# Redesigning a minibinder for an ArnR1-like protein

Our target was the ArnR1-like winged helix-turn-helix domain-containing protein from Candidatus Woesearchaeota.

Target sequence: MKLTLVQQLMLFSLGQYYEMLNQPLVETPLRLQTSKITFIELLLKAKILSKHERAIYKNLEDLEKKKLIAYENRMIRLTDLGLKELQRIRKEISQFNEIAIQFQRMEKPKRKLQTTLG

Starting binder sequence: SISIEQLIQFLIVILIFLSKYYAGKGGAVAKAVLKLIRKVANIKFKNPKDPSELEKEVKALIKEIEKNDGDDEENEDALEILRRLLRKLKEAAQ

Predicted structure:
């Protein structure tokens, strides 16, 4: 699935907000919900994704059209597809951490192992 | 307010996106992405509370994107987000 940078950051932010609310992201379906208005206010206060409310609404609409989120009783819910996509983003962050470790090793000499065995 | 740790997480997502977006294109933007990846790695393992070393490399990445392409909507979004992230990093460094 093809997501823009803003859409990836928005989905990632929603996942982080759910975890802050102790709504763990699990593979077995649980209804993960947060207030639409509260989430939009958090994004506007952060002022990283956009300072324009209209742009935030447009990208949320696009996530809904892609069936990654759904609205129920003024709440935003991650769909099963949305959870799968969020977990893909998190796996990429985990892979980034492994790449970062490799770069660290390339820039520094390896720690000496006991060389008595060769 | 947004924490330094959350800013670093946002930066990681951005770097992953840009590394894919510029994959196979090479050039100065790809090099700036790699430098910033290395700097993020150093901070995560040495001094996760001090983002000041990131500001220089984020600014350098912004400059390379500005030179490389002026009309791409994804580049415009990336530039706006990186500029806002840079401002937040400067604020967090106080």
């Amino acid at each position: 699935m093809k997501l823009t940078l803003v859409q990836q950051l928005m989905l990632f932010s929603l996942g982080q907000y759910y975890e802050m609310l102790n709504q763990p992201l699990v593979e077995t379906p649980l209804r993960l919900q947060t207030s639409k208005i509260t989430f939009i206010e958090l994004l506007l206060k952060a002022k990283i994704l956009s300072k324009h409310e209209r742009a935030i609404y447009k990208n949320l609409e696009d996530l809904e059209k892609k069936k990654l989120i759904a609205y129920e009783n003024r709440m935003i819910r991650l769909t099963d597809l949305g959870l799968k996509e969020l977990q893909r983003i998190r796996k990429e962050i985990s892979q980034f951490n492994e790449i970062a470790i490799q770069f660290q090793r390339m820039e520094k000499p390896k720690r000496k192992l006991q060389t008595t065995l060769g | 307010s947004i924490s330094i740790e959350q800013l670093i997480q946002f930066l990681i997502v951005i770097l992953i996106f840009l590394s894919k977006y510029y994959a196979g294109k090479g050039g100065a933007v790809a090099k700036a992405v790699l430098k910033l990846i290395r700097k993020v790695a150093n901070i995560k393992f040495k001094n996760p509370k001090d983002p000041s070393e990131l500001e220089k490399e984020v600014k350098a990445l912004i400059k390379e994107i500005e030179k490389n392409d002026g009309d791409d909507e994804e580049n415009e979004d990336a530039l706006e987000i990186l500029r806002r992230l840079l401002r937040k990093l400067k604020e967090a460094a106080q």

However plausible they seem, all the structures and binding effects here were computed, and none was measured.

## Mutant 1

We began with A41E, N42Y, D77W and I81V, and computed binding went down sharply. In the parent sequence, our starting binder, A41 had rested against target A100, D77 against target V6, and I81 against target L5 and L9. The mutant could not be placed reliably, so there were no new contacts to explain the loss.

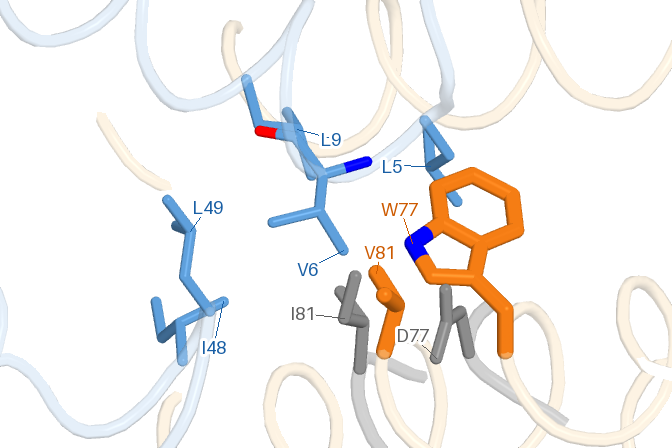
D77W and I81V laid onto the parent pose near target L5, V6 and L9, with old side chains gray, new ones orange and target residues blue. In every panel, a dashed line is a polar contact in that particular model; only those that persist from model to model count as bonds in the text.

## Mutant 2

K20R, K46E, E74L and I81F brought a large predicted loss. Binder R20 kept the salt bridge to target E92 but sat near the like charge of target R88. Binder F81 reached more of the hydrophobic surface, while binder R84 lost its hydrogen bond to the target's I48 backbone. Perhaps the ring crowded its neighbor.

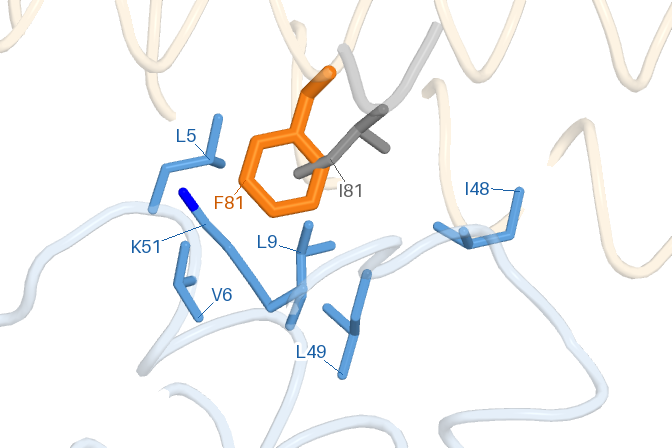
I81F beside target L5, V6, L9, I48 and L49.

## Mutant 3

With E74D and I81L, predicted affinity was lower. Both looked conservative, but the binder's shorter D74 let go of target T4. Binder L81 added target I48 and L49, yet binder I14 lost target L9, suggesting that even a change in branching could disturb nearby packing.

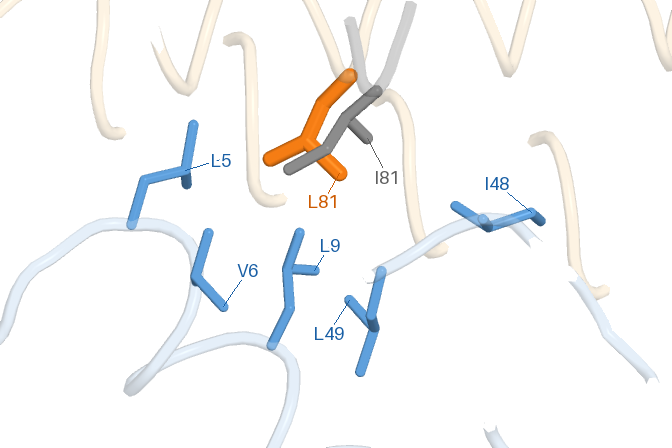
I81L among target L5, L9, I48 and L49.

## Mutant 4

F17V and R84K were predicted to diminish binding. Binder R84 had donated hydrogen bonds to the backbone of target I48 and L49, in a loop. Lysine kept the charge but lost those bonds, so arginine's branched tip may have mattered. The binder's smaller V17 also gave up target T4.

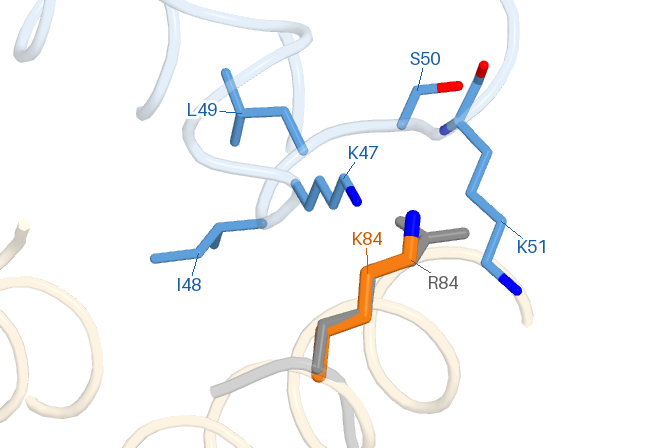
R84K along the target loop from K47 to K51.

## Mutant 5

Next came V13A, F45T and I81V, and predicted affinity decreased steeply. Every side chain had shrunk. Binder V13 had nestled among target L9, F12 and I93, whereas alanine only grazed that patch. Binder T45 lost target I101, and binder V81 lost target L5. Too little hydrophobic burial was a likely cause.

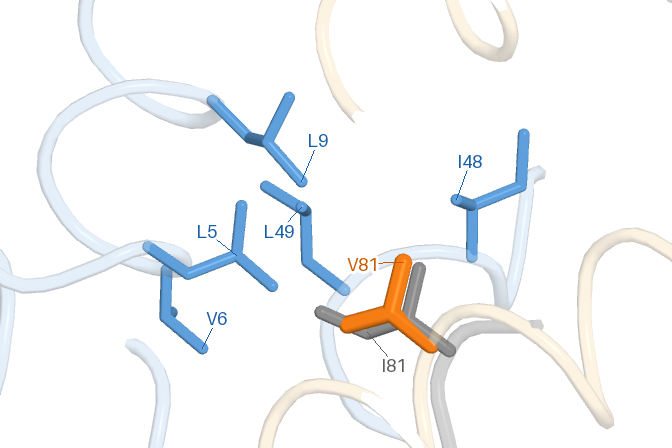
I81V facing target L5, V6 and L9.

## Mutant 6

Computed binding went far down with F17R and I81M. Binder R17 formed hydrogen bonds to target Q8 and the L3 backbone, and binder M81 added target V6 and L49. Why didn't that pay? Placing a charge against the target's oily L5 may have been costly, and binder V13 also slipped off target F12.

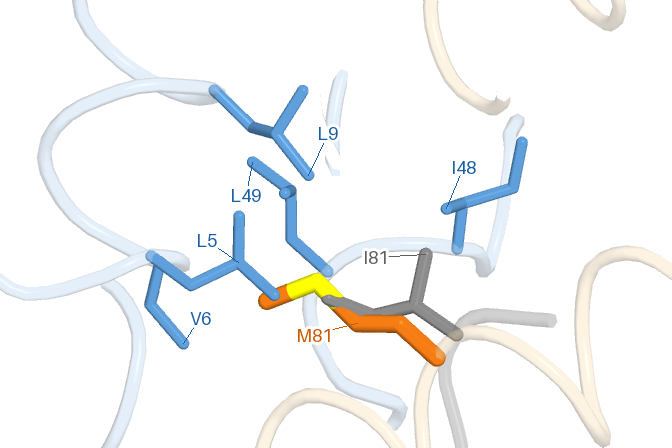
I81M with target L5, V6, L9 and L49.

## Mutant 7

For K20H and R84Y, predicted affinity was much lower. Histidine, usually neutral, gave up the salt bridge to target E92. Tyrosine bonded to the backbone of target A46, leaving that of I48 and L49. Either change could have been responsible.

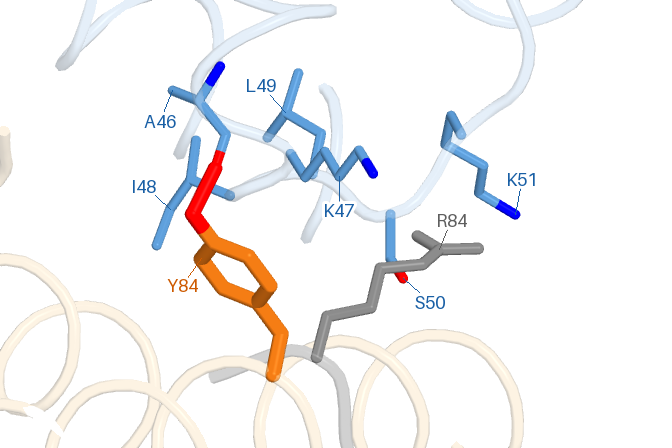
R84Y beside target A46, K47, I48 and L49.

## Mutant 8

I12T, R38W, E74P and I81L produced a heavy predicted loss. Binder W38 traded a salt bridge with target E107 for contact with target F103. Proline lost target T4 and may have strained the binder's fourth helix. Binder L81 again reached target I48 and L49, without rescuing the set.

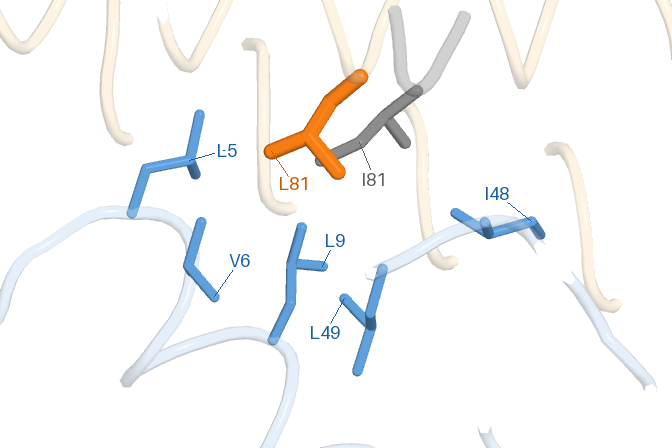
I81L near target L5, V6, L9, I48 and L49.

## Mutant 9

Predicted affinity decreased with N42Y, I81L and R84M. Binder position 42 only skimmed target Q104, before and after, and binder L81 added target L49. Methionine lay along the target's K47 to S50 loop but could not donate arginine's hydrogen bonds, a plausible part of the cost.

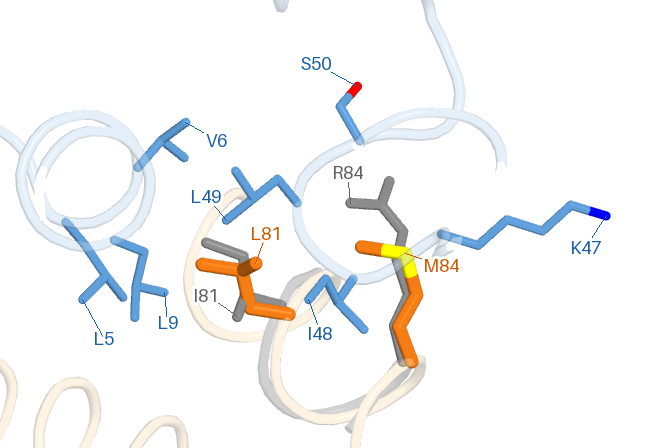
R84M and I81L with target L5, L9 and K47 to S50.

## Mutant 10

F10Y and I12Q were predicted to boost binding. Tyrosine kept a ring against target L9 and I48, swapped target L49 for F12, and hydrogen-bonded to target S13. Glutamine stayed against target I93 and F96 while bonding to target N97.

So each added a polar partner while preserving much of the packing, which probably helped, though their shares could not be separated. Binder Q9 also gained a bond to target Q16. This mutant became the parent sequence.

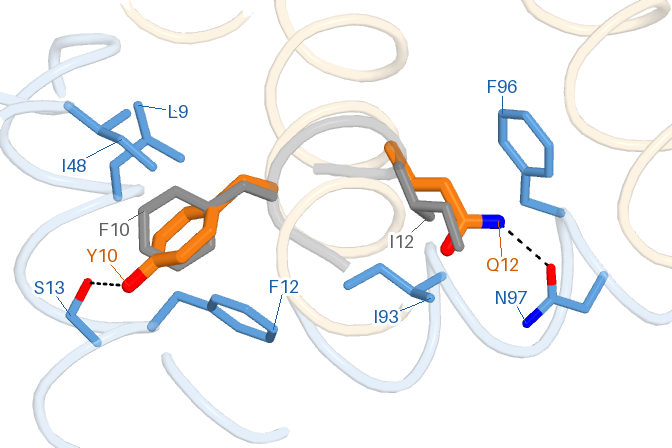
F10Y and I12Q with target L9, F12, S13, I93, F96 and N97.

## Mutant 11

After I16W, R84M and L85Y, computed binding went down a long way. Binder I16 had touched target E92, I93 and F96, and binder L85 had had no consistent partner. Methionine could not replace arginine's bonds to the target loop, but the mutant's position was too uncertain to assign blame.

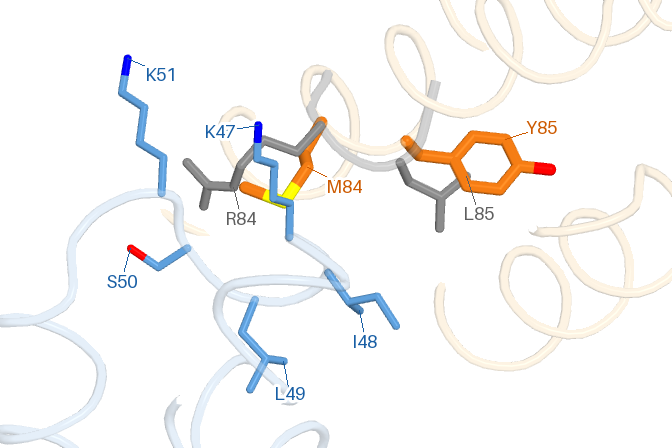
R84M and L85Y with target K47 to K51.

## Mutant 12

Q12W with K46Q gave much lower predicted affinity. Tryptophan kept the hydrogen bond to target N97 but shifted from target I93 toward A100, while binder position 46 stayed peripheral. Despite some new contacts elsewhere, binder Q9 lost its bond to target Q16 and binder I37 left target F96. The bulky ring may have displaced its neighbors.

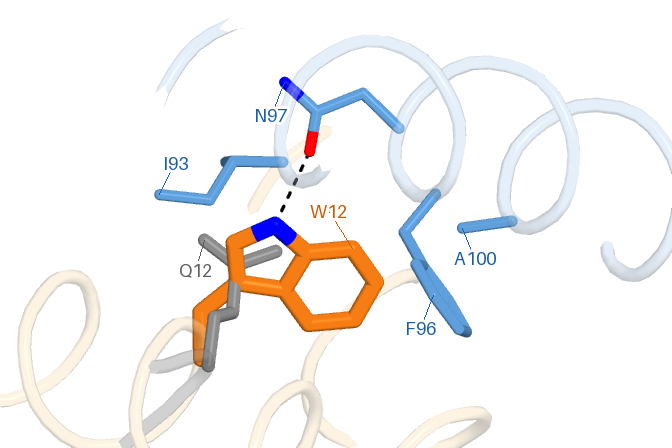
Q12W among target I93, F96, N97 and A100.

## Mutant 13

F17L and F45V were predicted to diminish binding greatly. Binder L17 exchanged target T4 for Q8 and L9, and binder V45 lost hold of target Q104. Binder Q12, V13 and I14 all shed contacts too, so removing these rings may have unsettled the first helix.

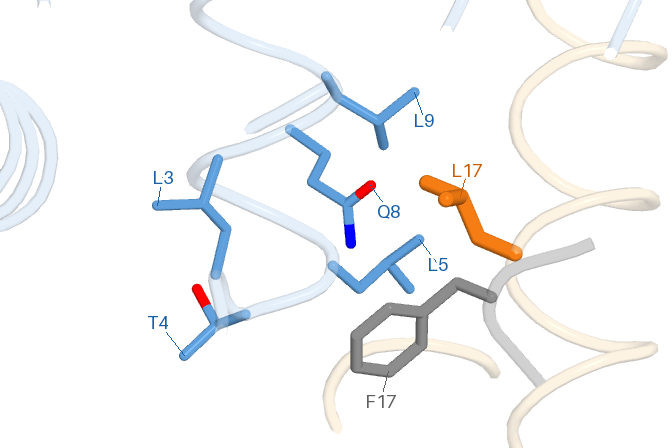
F17L beside target T4, L5, Q8 and L9.

## Mutant 14

With Q9H, V13F, L15A and I16W, predicted affinity increased. Binder F13 retained target L9, F12, I89 and I93 and extended to L5 and Q8. Binder W16 added target Q8 and I89 and hydrogen-bonded to target E92. Binder H9 preserved the bond to target Q16, and binder A15 just brushed target F96.

The larger rings probably filled the space between the target's helices better, outweighing binder Q12's lost bond to target N97. But I16W had also appeared in mutant 11, so the credit belonged to the set, which went forward in the new parent sequence.

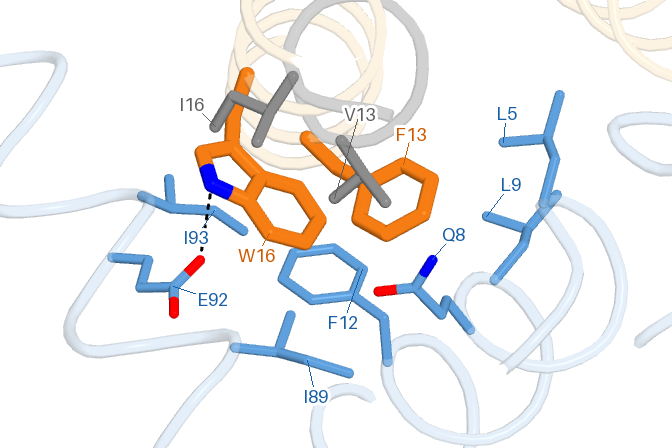
V13F and I16W against target L5, Q8, L9, F12, I89, E92 and I93.

## Mutant 15

H9M and I37Q left predicted affinity essentially unchanged. Methionine surrendered the hydrogen bond to target Q16, while glutamine made one to target N97, so the effects may have canceled. The parent sequence stayed as it was.

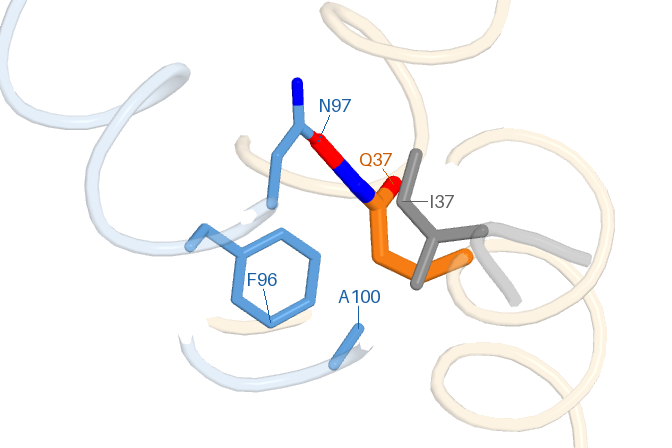
I37Q near target F96, N97 and A100.

## Mutant 16

A large predicted loss followed F13M, D77G and I81Q. The substitutions removed the binder's well-surrounded F13 ring, deleted an acid paired with target K51, and made a side chain facing target L5 and L9 polar. Each could have hurt, but no dependable model of the complex emerged to tell us.

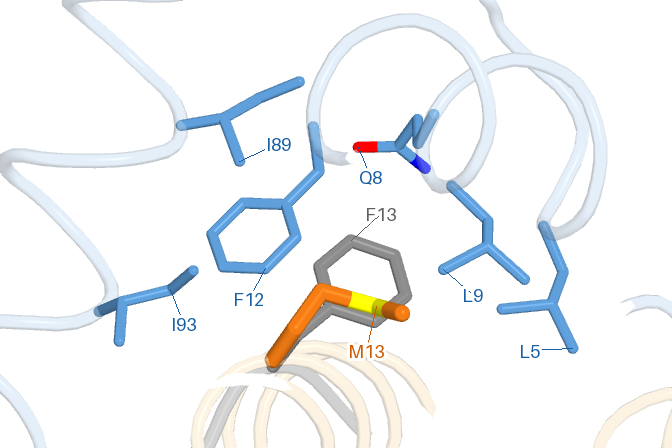
F13M laid onto the parent pose among target L5, Q8, L9, F12, I89 and I93.

## Mutant 17

A15M, E73D and L85H sent computed binding sharply down. The binder's shorter D73 lost the salt bridge to target K51, its H85 lost target I48, and its M15 made only glancing contact with target F96 and I99. The whole binder shifted, possibly because its grip on the target loop had loosened.

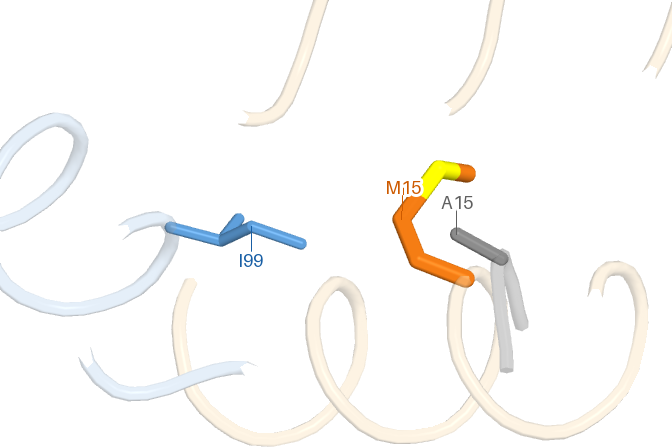
A15M near target I99, with the parent binder laid onto the new pose.

## Mutant 18

I37A, E74D and K88Q yielded a predicted gain. The local contacts hardly explained it: binder A37 kept target F96 but lost N97, and binder D74 and Q88 preserved bonds to the backbone of target L5 and A46, respectively. Elsewhere, binder Q6 bonded to target Q16 and binder I81 reached target L49, so the benefit may have been indirect. Unlike in mutant 3, aspartate held on to target T4, a reminder that context mattered. All three substitutions were kept.

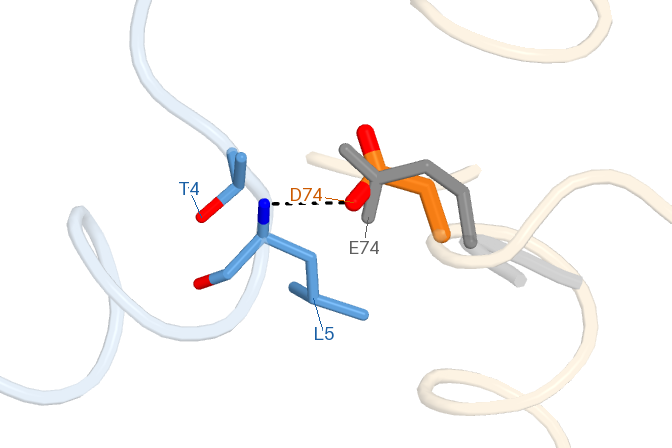
E74D beside target T4 and L5.

## What the predictions favored

Mutant 18 was the best design overall, with far higher predicted affinity than the start. It carried Q9H, F10Y, I12Q, V13F, L15A, I16W, I37A, E74D and K88Q.

Final binder sequence: SISIEQLIHYLQFIAWFLSKYYAGKGGAVAKAVLKLARKVANIKFKNPKDPSELEKEVKALIKEIEKNDGDDEDNEDALEILRRLLRQLKEAAQ

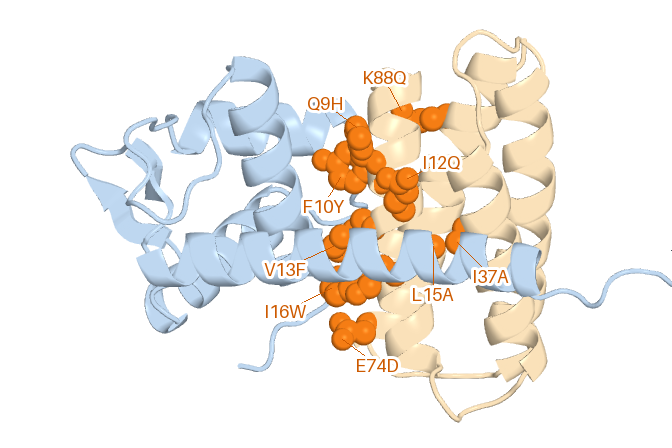
The final complex, with the target pale blue, the binder pale orange and side chains that differ from the start as orange spheres.

So what did this target want? Substitutions always came in groups, so the lessons for single positions remained inferences. On the binder's first helix, the predictions favored aromatic side chains over the hydrophobic face formed by target L5, L9, F12, I89, I93 and F96. Binder F13 sat at the center with F17 nearby, while binder Y10 and W16 combined rings with hydrogen bonds to target S13 and E92.

Around that core, they favored complementary charges: binder K20 for target E92, binder R38 for target E107, and binder E73 and D77 for target K51. On the binder's fourth helix, they favored keeping the branched, hydrophobic I81 and the long R84 beside the target loop, although arginine's backbone bonds were absent from the final model. Every mutant that replaced either showed a predicted loss.

The predictions argued against shrinking binder positions 13, 17 or 45, putting a bulky ring at 12, or giving up salt bridges without compensation. Extra contacts at one position were often not enough; the favored designs filled the hydrophobic face while keeping polar partners around its rim.